# An antibody Fv and its variants against a CS domain-containing protein

The starting design is an antibody Fv that sits against strands and adjoining loops of a CS domain-containing protein from Pteriomorphia. All structures and binding changes described here come from computational prediction rather than laboratory measurement.

Target sequence: MGDEAAKNIVEPAYLCDEKKKDGYVHVIVSAKGLKTSRSLKGMKIIRKAENAVVNSTFDERSMEVTITGLDKGSLKGKCYQLKIKKLPHDIVKDKSYMEVEDDRVVLYLNKKEKESWYPELESGLETEEDEGETENP

Starting design: VH: QVQLQESGAGLVKPSETLSLTCGVAGGSIIGYIWSWIRQPPGKGLEWIGEILYLGITNYNPSLKSRVTISVDTSKSQFSLKLSSVTAADTAVYYCARVKLIKGIIKGLDYWGQGTLVTVSS VL: DIQMTQSPSILSASVGDRVTITCRASQSVSSSLAWYQQKPGKAPTLVIYDASTLQSGVPSRFSGTESGTEFTLTISSLQPDDFATYYCQQVYSDNLTFGQGTKLEIK

Numbering is sequential along each chain. Binder residues carry the prefix VH or VL, and all others belong to the target.

VH I33, VH L52, VH L54 and VH L100 cover a hydrophobic patch formed by target L40, M43 and I45. In CDR-H3, VH G103 and VH I105 pair backbone to backbone with L40 and R38, respectively. R38 also forms salt bridges with VH E50 and VL D94. CDR-L1 meets target K35, T36 and D102, while VL Y92 rests against target R47 and D102.

Each trial modifies the parent sequence, the best design so far, and is compared with it.

## Trial 1: VH L52->F

Phenylalanine replaces a CDR-H2 leucine that lies against target L40, K44 and I45. The variant is a poorer predicted binder, and leucine stays. No reliable placement emerges for the variant, so crowding by the larger ring is only a possibility.

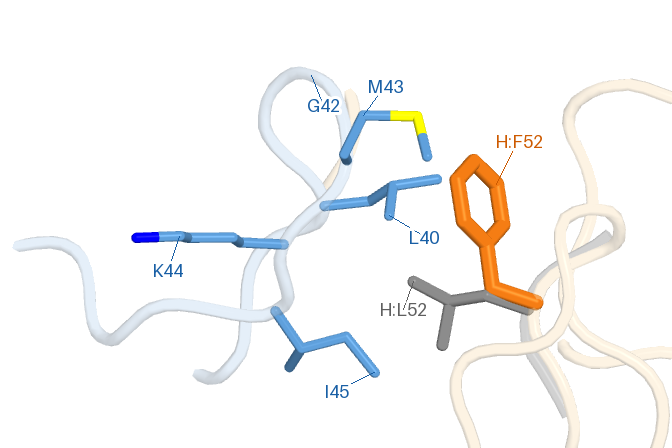
VH L52->F beside target L40, M43, K44 and I45, with the old side chain gray, the new one orange and target residues blue. Here and below, any dashes link polar atoms that lie close in one sampled model; only those that persist from model to model count as bonds in the text.

## Trial 2: VH I56->Y

VH I56, which only grazes M43 and K44 from CDR-H2, becomes tyrosine. Computed binding is essentially unchanged, and the parent sequence stands. The ring merely brushes M43, suggesting a peripheral position. Elsewhere, VL S31 loses its hydrogen bond to K35.

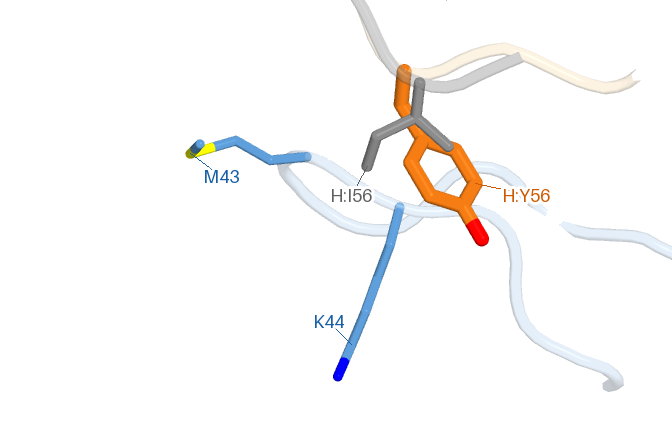
VH I56->Y near target M43 and K44.

## Trial 3: VL S30->N

Asparagine replaces a CDR-L1 serine that hydrogen-bonds to target D102 and the T36 backbone. Computed binding goes up, and the substitution is carried forward. Asparagine keeps both bonds and also lies against K35. Its longer reach appears to outweigh the loss of the VL S28 hydrogen bond to target D102 and of the links from VL S31 and VL E66 to K35.

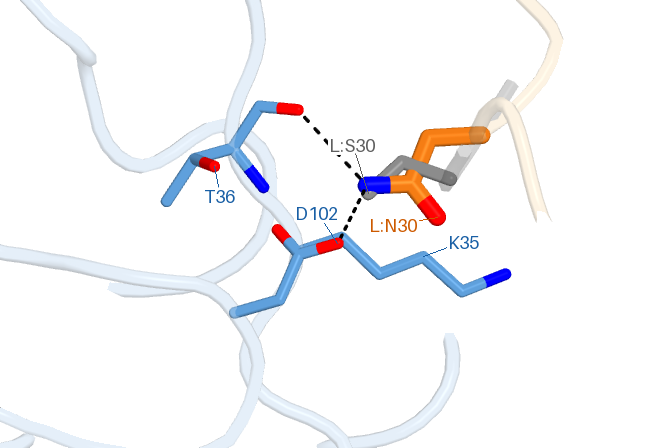
VL S30->N with target K35, T36 and D102.

## Trial 4: VH L100->M

VH L100, resting on L40 from CDR-H3, becomes methionine. Predicted binding holds level, so leucine remains. Methionine makes the same contact, probably because it is a flexible hydrophobic residue of similar volume.

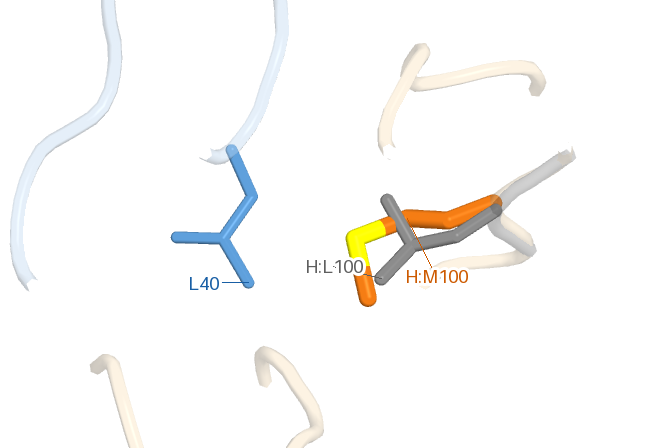
VH L100->M beside target L40.

## Trial 5: VH I56->L

Leucine replaces VH I56, which has no persistent target contact in this parent sequence. The substitution is computed to be neutral and is not kept. Leucine reaches K44, but touching a flexible lysine at the rim seems to add little.

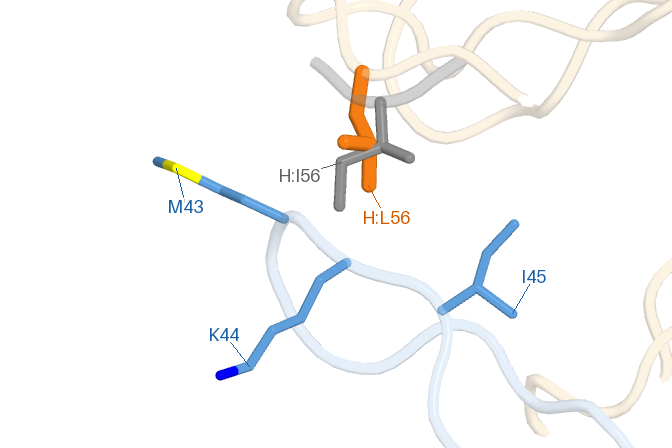
VH I56->L near target M43, K44 and I45.

## Trial 6: VH L54->A

VH L54, a CDR-H2 contact for M43, is shortened to alanine. The variant is a better predicted binder and becomes the parent sequence. Alanine still touches M43, and neighboring VH Y53 gains a hydrogen bond to the G42 backbone. Less bulk may let the two loops settle together.

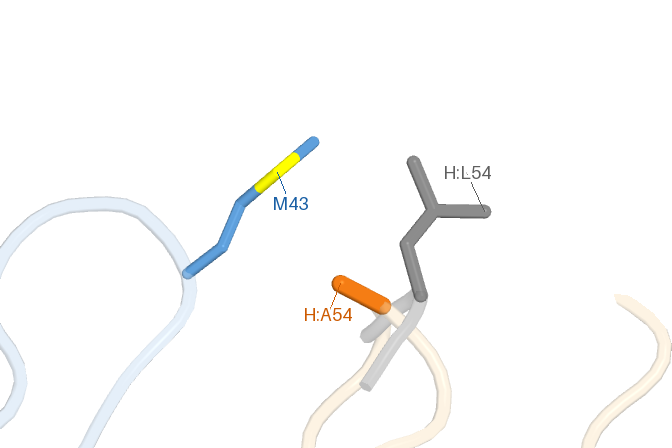
VH L54->A beside target M43.

## Trial 7: VH I56->N

VH I56, now leaning on K44, becomes asparagine. Computed binding hardly moves, and isoleucine stays. The amide only skims M43. With aromatic, aliphatic and polar replacements faring alike, this position appears to contribute little.

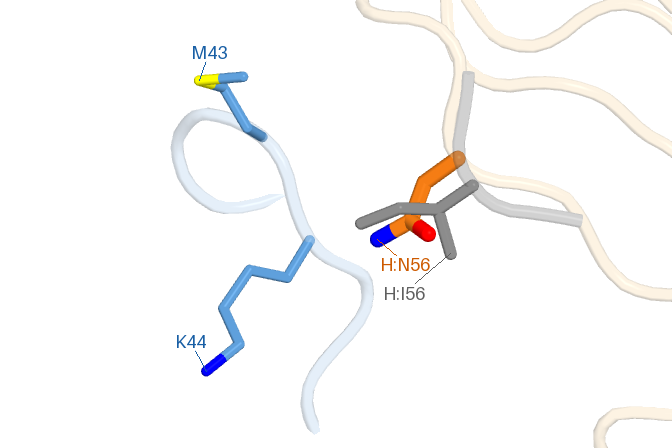
VH I56->N near target M43 and K44.

## Trial 8: VH K102->D + VH I104->V

Two CDR-H3 residues change: VH K102, which grazes target K48, and VH I104, which rests against it. The pair is computed to be favorable, and both are retained. Valine preserves the K48 contact, while aspartate lightly touches S39 and K48. Reversing a positive charge near a lysine plausibly relieves repulsion, but no salt bridge appears and neither substitution is tested alone.

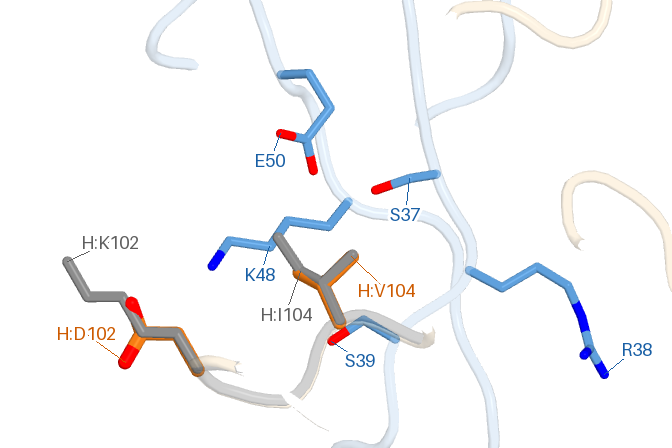
VH K102->D + VH I104->V with target S37, R38, S39, K48 and E50.

## Trial 9: VH L100->Y + VL S93->L

Tyrosine replaces the leucine on L40, and leucine replaces a CDR-L3 serine whose backbone hydrogen-bonds to R38. Computed binding goes down, and both are dropped. Tyrosine still meets L40, but VL L93 loses the bond and only brushes R38 and R47. VH L52 and VH I105 trade I45 for M43 and S39, respectively, and the VH Y53 bond to G42 disappears. Extra bulk at either site may displace the interface.

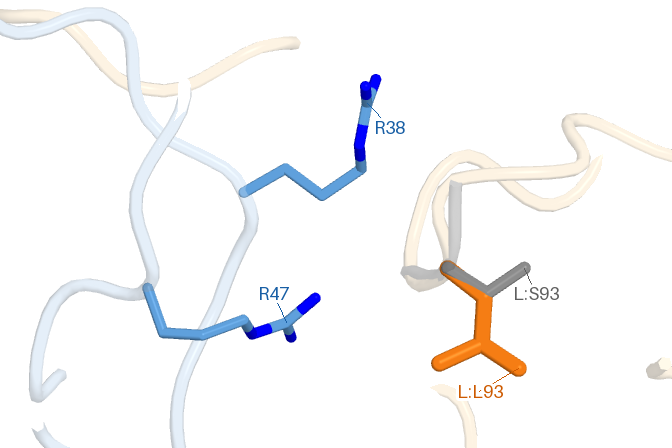
VL S93->L near target R38 and R47.

## Trial 10: VH L52->F + VL S93->D

VH L52, in contact with L40, K44 and I45, becomes phenylalanine, while VL S93, bonded through its backbone to R38, becomes aspartate. The result is a poorer predicted binder and is set aside. Aspartate keeps the bond. The ring contacts L40 and M43, while VH I33 and VH L100 lose L40 and VH Y53 loses its bond to G42. Together with trial 1, this suggests that phenylalanine crowds its neighbors, though aspartate may also contribute.

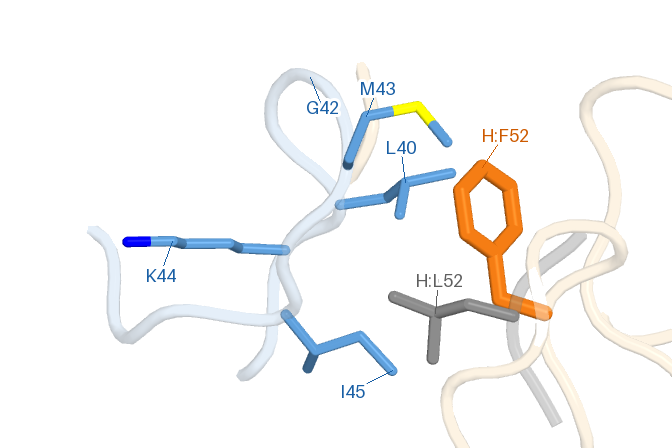
VH L52->F with target L40, G42, M43, K44 and I45.

## Trial 11: VH Y53->D + VL S93->W

Both original residues make hydrogen bonds, VH Y53 to the G42 backbone and VL S93 through its own backbone to R38. Their replacement by aspartate and tryptophan is computed to be unfavorable, and the parent sequence stands. Aspartate finds no lasting contact, probably for lack of reach, and tryptophan only grazes R38 and R47. Either lost bond could account for the decline.

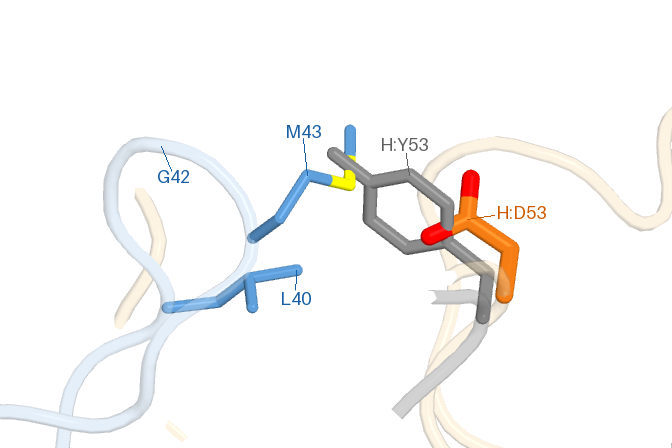
VH Y53->D near target L40, G42 and M43.

## Trial 12: VL L96->Y

Tyrosine replaces a CDR-L3 leucine that scarcely reaches R38. Predicted binding is about the same, and the substitution is not adopted. Tyrosine lies against R38 and hydrogen-bonds to it, but the arginine loses its VL S93 hydrogen bond and VL D94 salt bridge. Gains and losses apparently cancel.

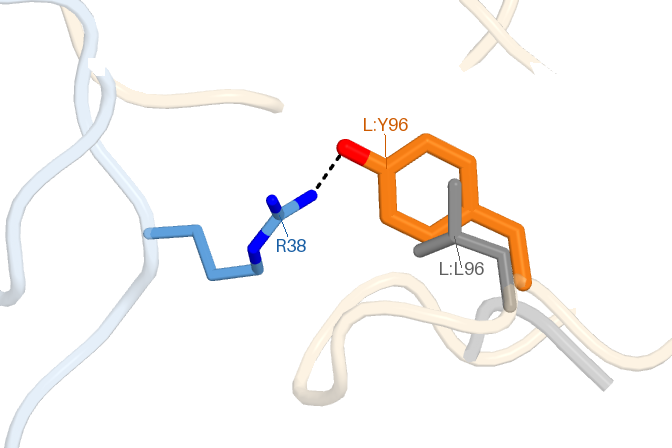
VL L96->Y beside target R38.

## Trial 13: VH L52->T + VL L96->P

Threonine replaces the leucine on L40, K44 and I45, and proline replaces the leucine at the fringe of R38. Computed binding goes up, and both enter the parent sequence. Threonine keeps L40 and I45 and adds a hydrogen bond to the M43 backbone, while VH Y53 settles onto L40 and M43. Proline hardly contacts R38, but the VL V91 backbone now bonds to that arginine. VH G103 gives up its bond to S39.

A small hydroxyl-bearing residue plausibly suits a hydrophobic patch edged by exposed backbone, and proline may reshape CDR-L3. Their contributions cannot be separated.

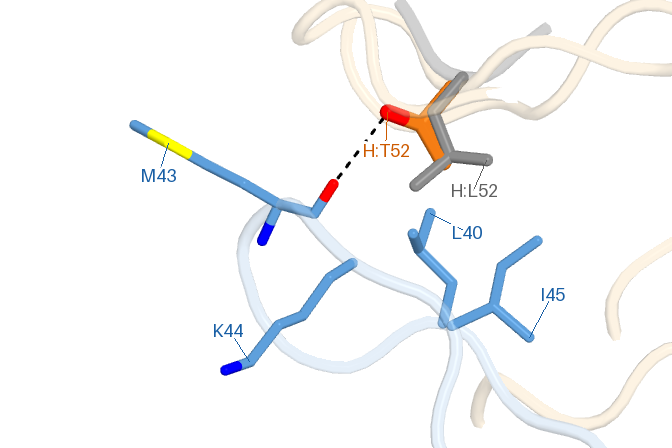
VH L52->T with target L40, M43, K44 and I45.

## Trial 14: VH G103->W

VH G103, paired with the L40 backbone, becomes tryptophan. Computed binding stays level, and glycine is retained. The pairing survives and the indole adds contact with L40, suggesting that the main chain does the useful work here.

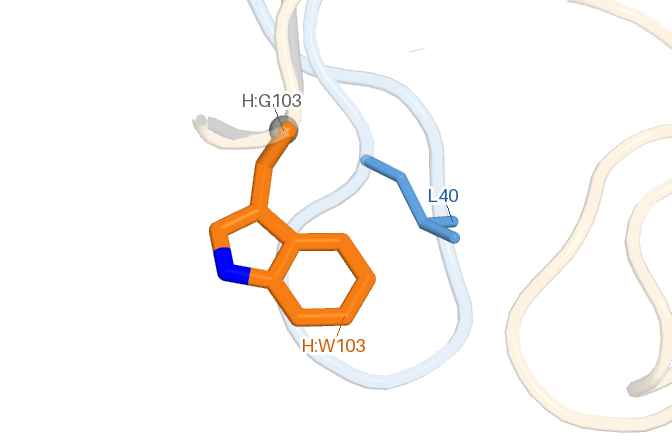
VH G103->W beside target L40.

## Trial 15: VH I33->W + VH L100->W

Tryptophans replace VH I33, which touches L40 and I45 from CDR-H1, and VH L100, which also touches L40. The variant is a far poorer predicted binder and is discarded. Both rings keep those contacts, and VH G103 regains its S39 bond. However, VH T52 and VH Y53 lose L40, and the threonine's bond to M43 breaks. Two large rings around one leucine probably push CDR-H2 aside.

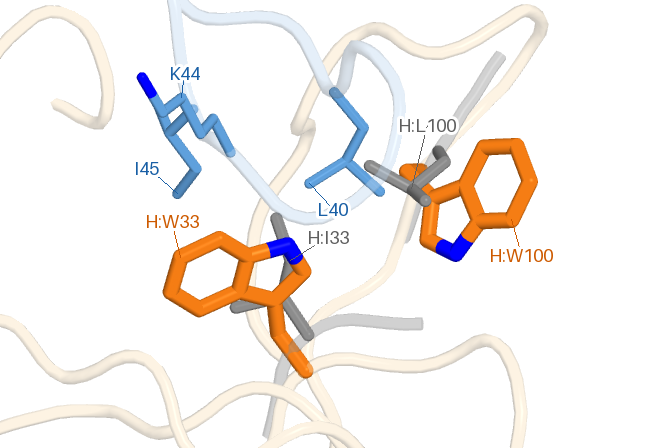
VH I33->W + VH L100->W with target L40, K44 and I45.

## Trial 16: VH Y32->H

Histidine replaces a CDR-H1 tyrosine in marginal contact with L40. The substitution is computed to be neutral, and tyrosine stays. Histidine touches L40 just as lightly, consistent with a position outside the interface core.

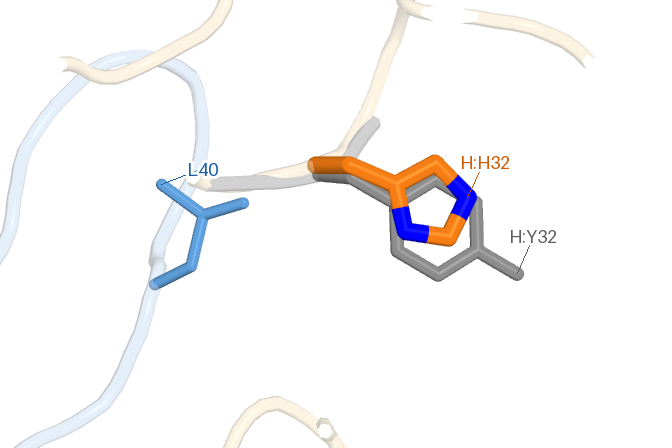
VH Y32->H near target L40.

## Trial 17: VH Y32->F

The same tyrosine, grazing L40, becomes phenylalanine. Predicted binding shows no clear change, and the parent sequence stands. The contact remains faint, so the hydroxyl appears dispensable.

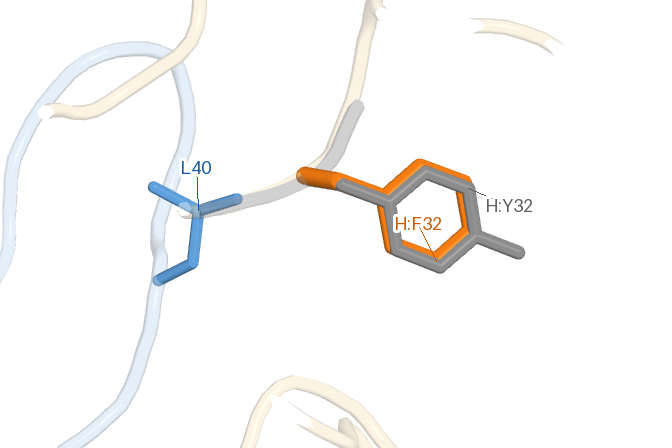
VH Y32->F near target L40.

## The resulting design and the target's preferences

The best design is that of trial 13, a far better predicted binder than the start. It carries VH L52->T + VH L54->A + VH K102->D + VH I104->V + VL S30->N + VL L96->P, and its interface is modelled with confidence.

Final design: VH: QVQLQESGAGLVKPSETLSLTCGVAGGSIIGYIWSWIRQPPGKGLEWIGEITYAGITNYNPSLKSRVTISVDTSKSQFSLKLSSVTAADTAVYYCARVKLIDGVIKGLDYWGQGTLVTVSS VL: DIQMTQSPSILSASVGDRVTITCRASQSVNSSLAWYQQKPGKAPTLVIYDASTLQSGVPSRFSGTESGTEFTLTISSLQPDDFATYYCQQVYSDNPTFGQGTKLEIK

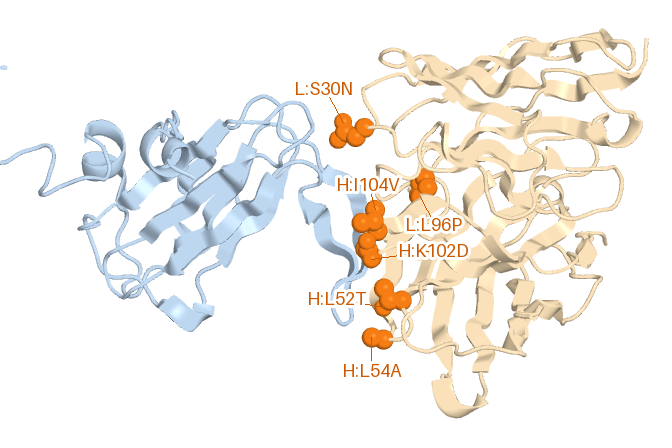
The whole final complex, with the target pale blue, the binder pale orange and side chains that differ from the start as orange spheres.

Over target L40, M43 and I45, the predictions favor medium-sized hydrophobic side chains at VH 33, VH 100 and VH 105. Small residues, VH T52 and VH A54, flank VH Y53 and appear to help CDR-H2 reach the target backbone. CDR-H3 keeps its backbone pairing with R38 and L40, and the combination of VH D102 and VH V104 is preferred near K48.

In the favored arrangement, target R38 is held by the acidic VH E50 and VL D94 and by the CDR-L3 backbone, with VL P96 supported only in combination with VH T52. The amide of VL N30 and the aromatic VL Y92 both engage target D102.

VH 32, VH 56 and VH 103 tolerate the replacements tried without predicted gain. The predictions disfavor phenylalanine at VH 52 and, most strongly, paired tryptophans around L40. Combined substitutions also suggest avoiding bulk at VL 93, tyrosine at VH 100 and aspartate at VH 53.